# Shaping a nanobody against an LprI family protein

The target is a lysozyme inhibitor LprI family protein from Gammaproteobacteria.

Target sequence: MTKAYSQIEMNQCAGLSLKAAEQELERVSKKIEEVYAHDENFLKMLEKSQSVWKESVKAEMDLMFPAPDKQKSYGSVYPLCASGFKLRLTLQRIEYLKAWLKGHSGGNACSGSIMHEYCINNEC

Starting nanobody, numbered sequentially rather than by an antibody scheme: QVQLVESGGGLVQAGGSLRLSCAASGFTFRDSAMWWYRQAPGKEREWVAAIFSTIDVTWYADSVKGRFTISRDNAKNTVYLQMNSLKPEDTAVYYCNVFRLDRNFRFSMYWGQGTQVTVSA

Here is the predicted structure of the unmutated complex.
Amino acid sequence: MTKAYSQIEMNQCAGLSLKAAEQELERVSKKIEEVYAHDENFLKMLEKSQSVWKESVKAEMDLMFPAPDKQKSYGSVYPLCASGFKLRLTLQRIEYLKAWLKGHSGGNACSGSIMHEYCINNEC
Amino acid sequence: QVQLVESGGGLVQAGGSLRLSCAASGFTFRDSAMWWYRQAPGKEREWVAAIFSTIDVTWYADSVKGRFTISRDNAKNTVYLQMNSLKPEDTAVYYCNVFRLDRNFRFSMYWGQGTQVTVSA
């Protein structure tokens, strides 16, 4: 195995992983919009939450990689590392949002806007 | 140590089907993304399919979309590639791959030995 082939395939896997995660986040967000279509105020808050989250990702990326010359400061591996960090943030967001698609089982006073699990797939 | 062992390759006529298996050991399989690549004679290795466990997503190269299906069995630590409607252009050595990102942002990549798939006209 040559280093050149390994680096190319690592960059590809990291890039595809990030792209897959970004597509899944979109799918999860759209599914939530469908299930909660009856609640206009919740949907407005979801849109705001997604917008703020996207800005926070930019901020977290800048915190992790603050140098203006990325190549000089972090080397040729920077794109791989940046994709990996962003991937981690994106996967965390997906897991968080999936709570609204899982629903709650009842008896939890802190469930907020999350619908009962039965109502996720059934008319209530 | 990480080990990936492909099996299920062989000779098949165009239009036929094959199912490849990749048995994995030496890492936490259920949390890992698993990949299939292939390499035709005289060509560079190319990506075919991926399965992502943490987001339950599968993804395919355009050339195989609709014909190939990647799947996994976490109980057997095995990933599969179901290949249908095979074409002579699918002739290649097929490689299983795991690509991992640890908590310190260190990347690692491991390959199997490969299994030959030959599709005759």

All structures and changes in binding described here are computed, not measured.

## CDR3 against the target helices

What happens when F99W enlarges a ring in the binder's CDR3?

Result: The modelled interface deteriorates sharply. F99 rests against target M10, C13 and A14, whereas the variant cannot be placed reliably. The site may be too tight for tryptophan.

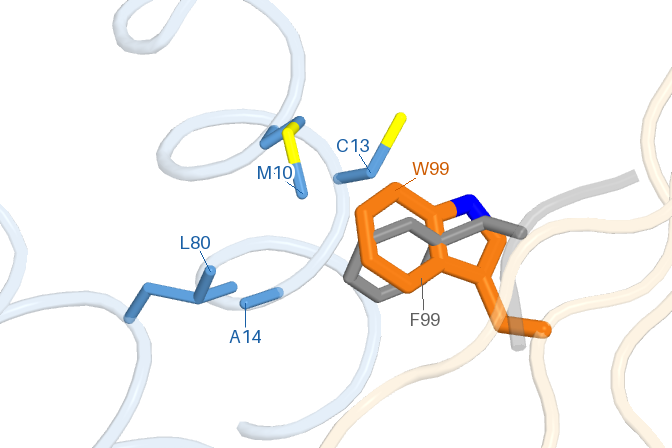
F99W beside target M10, C13, A14 and L80, with the old side chain gray, the new one orange and target residues blue. These views use one predicted model apiece and draw its polar contacts as dashes; the discussion ignores those that don't recur across predictions.

How does F107L, also in CDR3, fare?

Result: It is predicted to bind far worse. F107 covers target M10, A14, L80 and G84, and the variant has no dependable binding mode. Leucine is still hydrophobic, so the broad, flat ring probably matters.

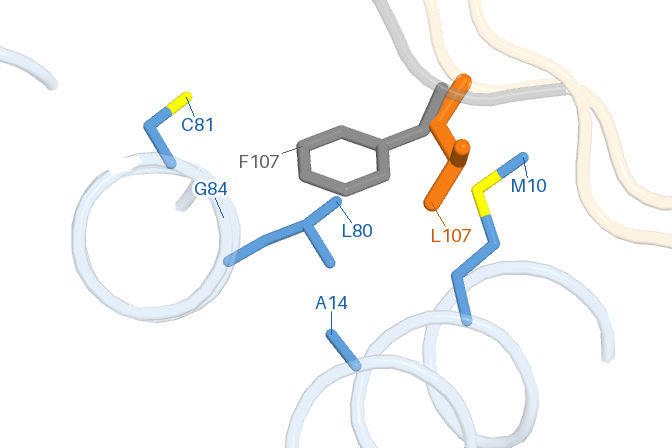
F107L overlaid on the parent's pose, near target M10, A14, L80 and G84.

What does replacing a CDR3 ring through F105M do?

Result: The modelled interface improves, and this variant becomes the parent. M105 keeps the ring's contacts with target F85 and R88 and adds G84. A flexible, nonpolar chain may follow this helix more closely.

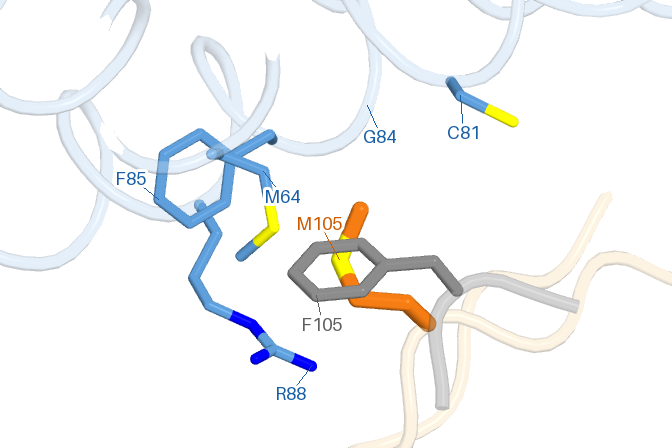
F105M with target G84, F85 and R88.

How do the CDR3 mutations F99L and F107Q act together?

Result: Predicted binding is much worse. In the parent, these rings together cover target M10, C13, A14, L80, C81 and G84. The variant yields no trustworthy complex, plausibly because a smaller side chain and a polar one leave this nonpolar patch poorly filled.

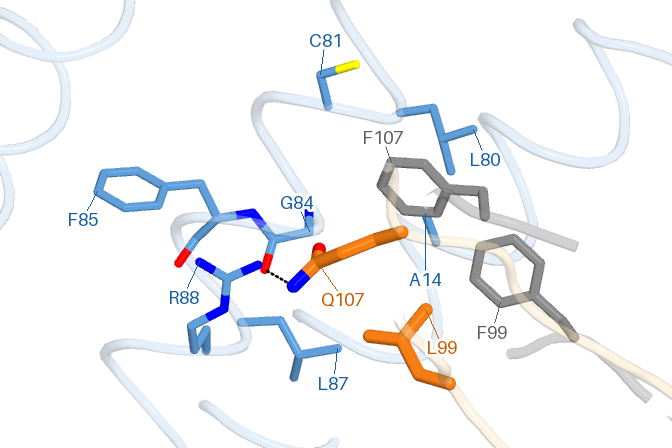
F107Q and F99L near target A14, L80, C81 and G84.

## CDR2 beside target S17 and A20

What follows when F52Y adds a hydroxyl in CDR2?

Result: The variant is predicted to bind far worse. F52 lies against target S17 and A20, but with tyrosine the binder's placement is uncertain. The hydroxyl may lack room or a hydrogen-bond partner.

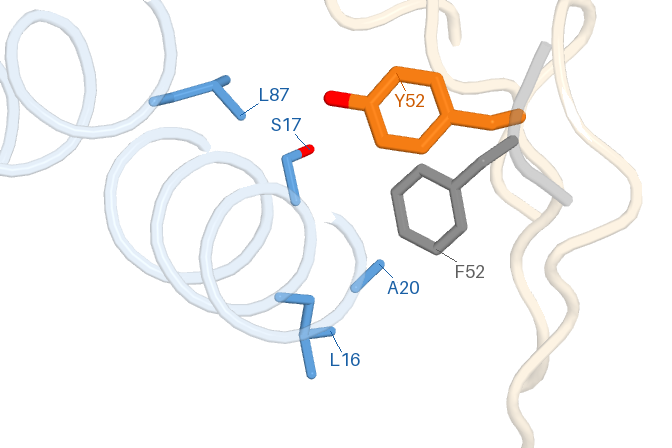
F52Y overlaid on the parent's pose, with target L16, S17, A20 and L87.

And if F52S shrinks the same side chain?

Result: The modelled interface deteriorates severely. No convincing arrangement emerges, and serine is probably too short to cover target S17 and A20. Together, the two substitutions suggest a need for closely fitted nonpolar bulk.

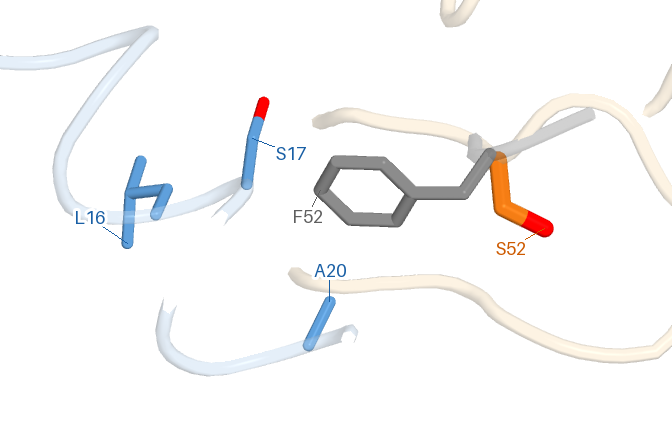
F52S overlaid on the parent's pose, with target L16, S17 and A20.

## Around target G84 and R88

How does a negative charge in CDR3, from N104D, affect the design?

Result: Predicted binding is essentially unchanged, so the parent stays. Both side chains only graze target R88. Aspartate could pair with arginine in principle, but no salt bridge appears.

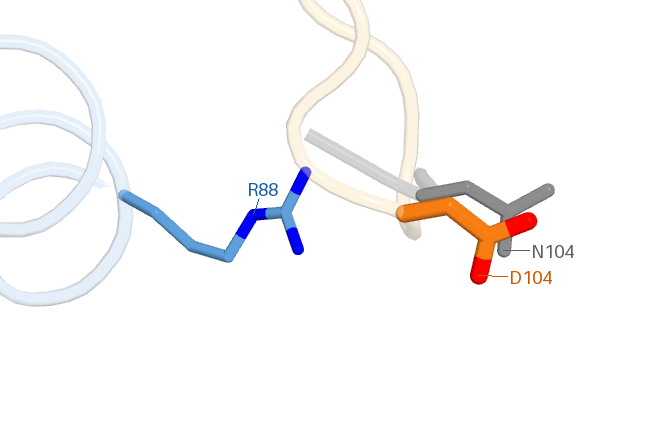
N104D beside target R88.

What comes of combining F107Y, S108N and Y110T in CDR3?

Result: The modelled interface deteriorates greatly. Y107 keeps target L80 and G84 and hydrogen-bonds to the G84 backbone, but loses M10 and C81. S108N gives up a faint touch on target M10, and Y110T a contact with target K3. Binder L101 gains packing and a backbone hydrogen bond with target R88, while binder W59 and M105 lose target K19 and G84, respectively. The new bonds apparently cannot offset the lost packing, though no single mutation can be blamed.

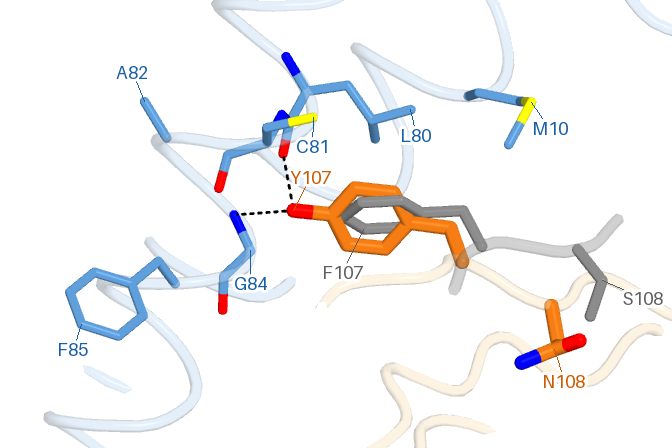
F107Y and S108N near target M10, L80, C81 and G84.

What if T54N in CDR2 accompanies the CDR3 reversion M105F?

Result: The pair is predicted to bind far worse. Binder T54 brushes target L91 and K98, and N54 only K98. Position 105 loses target G84, and binder F107 trades target C81 for A14. This fits the earlier preference for methionine, although T54N may contribute.

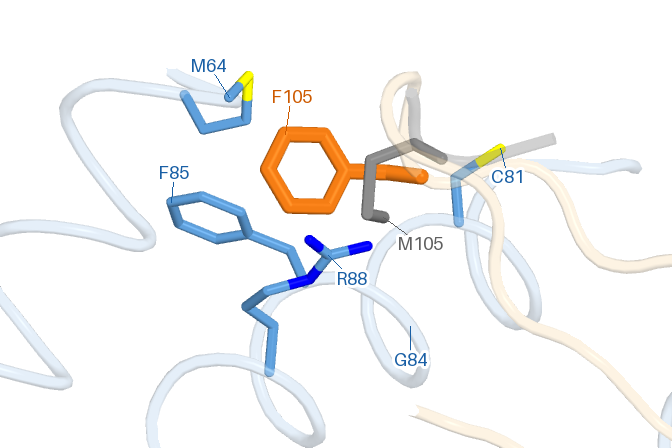
M105F with target C81, G84, F85 and R88.

## Across the helical face

What is the effect of W35F in CDR1 with R103Y in CDR3?

Result: The modelled interface holds about level, and the parent is retained. The smaller ring still reaches target C13 and L16. Position 103 keeps its hydrogen bond to target R88, presumably because that bond uses the backbone. Binder Y37 shifts its packing from target E9 to Q12, binder T54 and W111 pick up target L91 and Y5, respectively, and binder I55 loses target A20.

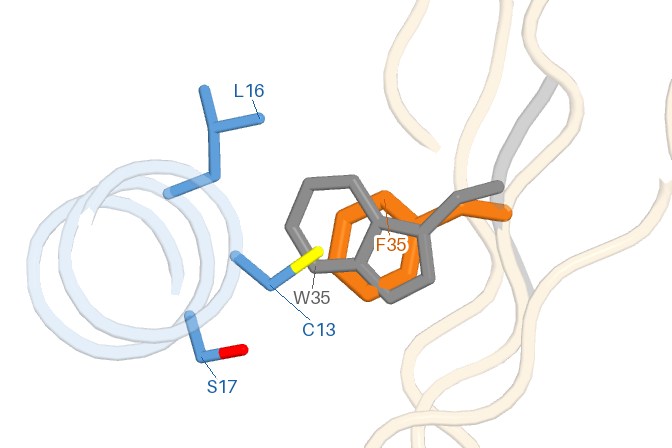
W35F beside target C13, L16 and S17.

How does the binder respond to T54V and W59I in CDR2, plus Y110L in CDR3?

Result: It is predicted to bind about as well, and none of these is kept. W59 lies along target L16, K19 and A20, whereas I59 merely skims L16 and A20. V54 loses faint contacts with target L91 and K98, and L110 loses target K3. Binder V57 gains target E24 as binder I55 loses target A20. The surrendered contacts seem dispensable or compensated.

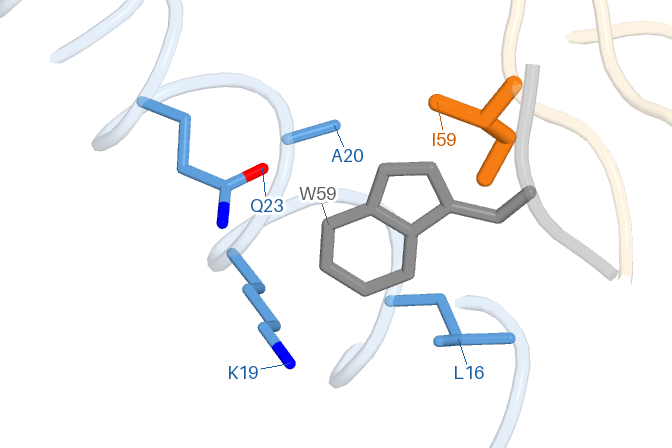
W59I with target L16, K19, A20 and Q23.

What do R30F and D31F in CDR1 do alongside L101I in CDR3?

Result: This variant is predicted to bind better and becomes the parent. Neither charged residue had a stable contact, but F30 now meets target R88 and L91, and F31 meets target S17 and L87. I101 only brushes target G84 and L87, where L101 sat against G84.

Elsewhere, binder V57 gains target E24, and binder W59 hydrogen-bonds to target Q23. Binder W35 loses target C13, and binder Y37 loses target E9 and its hydrogen bond to Q12. Covering the target's leucines plausibly outweighs these losses, but the mutations are not tested separately.

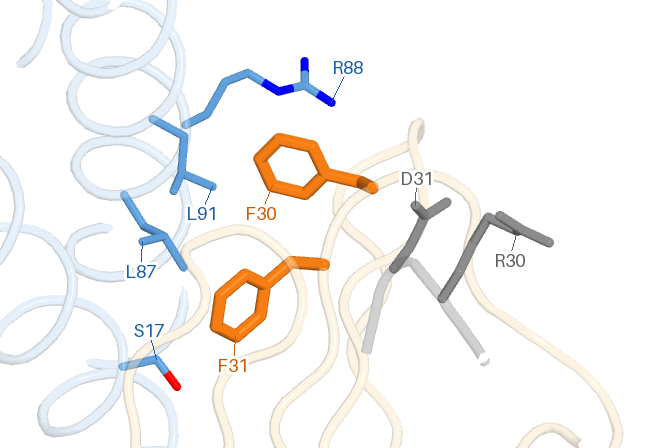
D31F and R30F near target S17, L87, R88 and L91, with the old binder overlaid on the new pose.

Where do F99I and M105Q, both in CDR3, take the design?

Result: Predicted binding becomes far worse. In the parent, F99 contacts target M10, C13, A14 and L80, and M105 contacts target G84 and R88. The variant cannot be positioned with confidence. Isoleucine's branched shape, glutamine's polarity or both could be responsible.

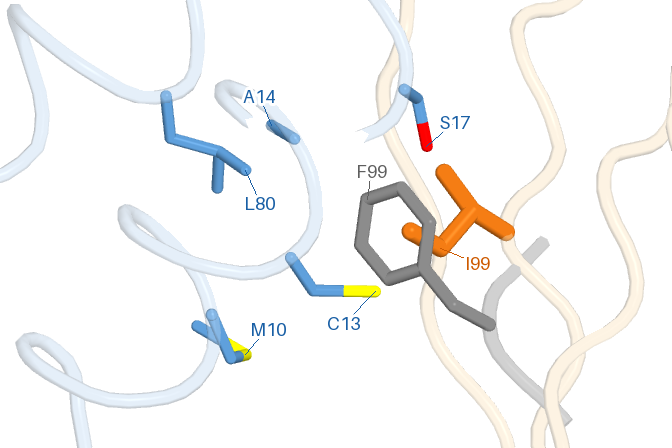
F99I among target M10, C13, A14 and L80.

What about I55R in CDR2 together with F99S in CDR3?

Result: The modelled interface deteriorates badly. I55 sits against target A20, A21 and E24. Arginine might pair with that glutamate, but there is no reliable complex to show it. Crowding at the alanines or the loss of the ring at binder position 99 could explain the outcome.

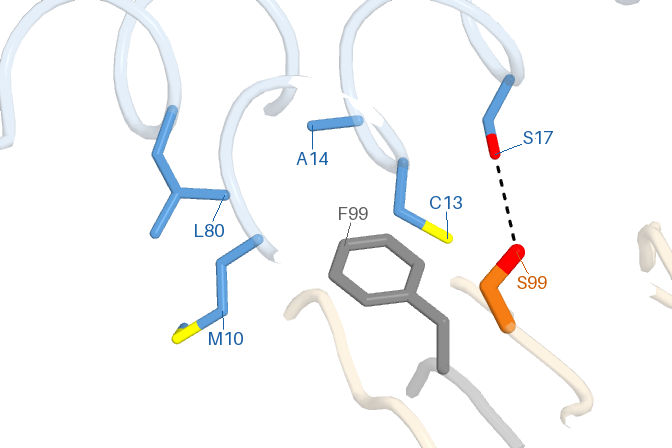
F99S among target M10, C13, A14 and L80.

## Around target C13, L16 and A20

What does the CDR2 mutation W59M do alone?

Result: Predicted binding stays about the same, and the parent stands. Methionine preserves packing against target L16, K19 and A20 but loses Q23, including the hydrogen bond. In possible compensation, binder F31 gains target L91, binder W35 regains target C13, and binder Y37 again hydrogen-bonds to target Q12.

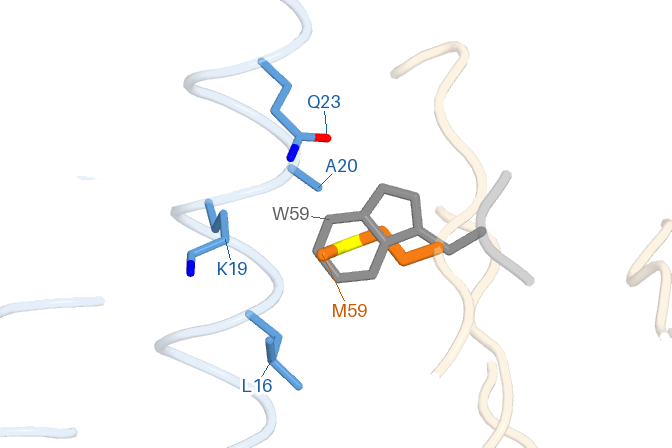
W59M with target L16, K19, A20 and Q23.

How do F30S, F52Y and F99M, one in each CDR, fare together?

Result: The variant is predicted to bind much worse. It alters the rings facing target R88 and L91, S17 and A20, and the patch around C13, and no credible placement remains. F52Y alone was damaging in an earlier parent, so this says little about the other two.

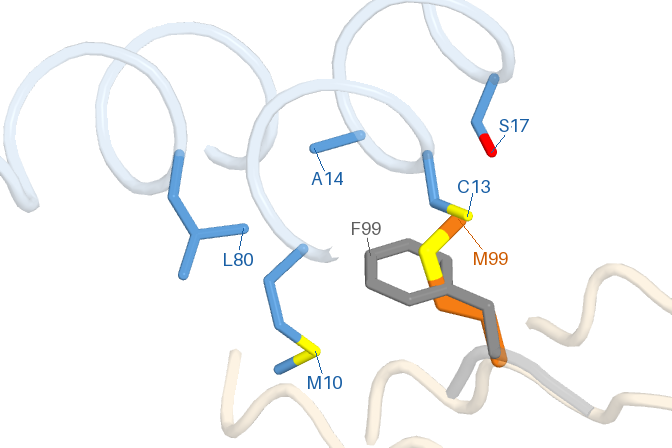
F99M overlaid on the parent's pose, near target M10, C13, A14 and L80.

What happens when W35F in CDR1 is paired with W59M in CDR2?

Result: The modelled interface improves, and both mutations are kept. F35 reaches target C13 as well as L16, while M59 holds target L16, K19 and A20 but gives up Q23. Binder F31 gains target L91, and binder Y37 gains packing and a hydrogen bond with target Q12. Binder R103 loses its backbone bond to target R88, and binder M109 loses target C13.

W59M alone was neutral on this parent, so W35F appears to help in its company, despite making no difference earlier alongside R103Y. Most of these gains also appeared with W59M alone, so the contacts do not fully explain the improvement.

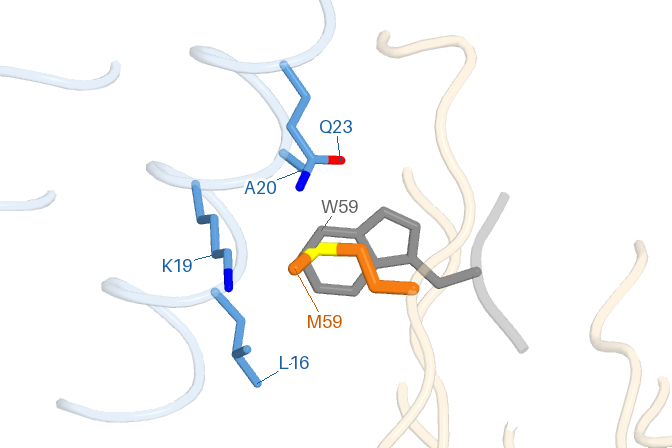
W59M in the paired variant, beside target L16, K19, A20 and Q23.

## The whole interface

The best design overall carries R30F, D31F, W35F, W59M, L101I and F105M. It is predicted to bind far better than the starting nanobody, and its interface is modelled with confidence.

Final sequence: QVQLVESGGGLVQAGGSLRLSCAASGFTFFFSAMFWYRQAPGKEREWVAAIFSTIDVTMYADSVKGRFTISRDNAKNTVYLQMNSLKPEDTAVYYCNVFRIDRNMRFSMYWGQGTQVTVSA

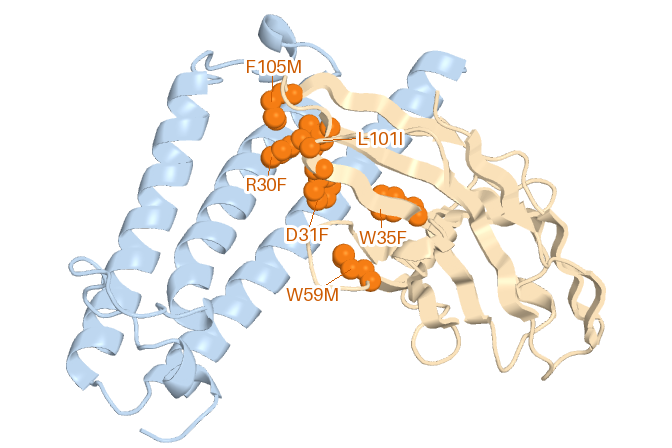
The final complex, with the target pale blue, the binder pale orange and side chains that differ from the start as orange spheres.

The predictions favor closely fitted hydrophobic side chains across the target's helices. Binder F99 covers target M10, C13, A14 and L80, binder F107 covers target L80, C81 and G84, and binder F52 covers target L16, S17 and A20. Every variant altering one of these phenylalanines is predicted to bind far worse.

Around this core, they favor flexible methionine at binder position 105, against target G84 and R88. They also favor two sets of binder residues: aromatic F30 and F31 near target L87 and L91, introduced with I101, and the slimmer F35 and M59 around target L16. The framework supplies polar contacts, with binder Y37 hydrogen-bonding to target Q12 and binder R45 forming a salt bridge with target E9, though neither position is varied.

The changes to avoid, on these predictions, are those that enlarge, shrink or add polarity to the core rings. An added charge at the rim brings no predicted gain, and new hydrogen bonds should not be counted on to replace lost packing.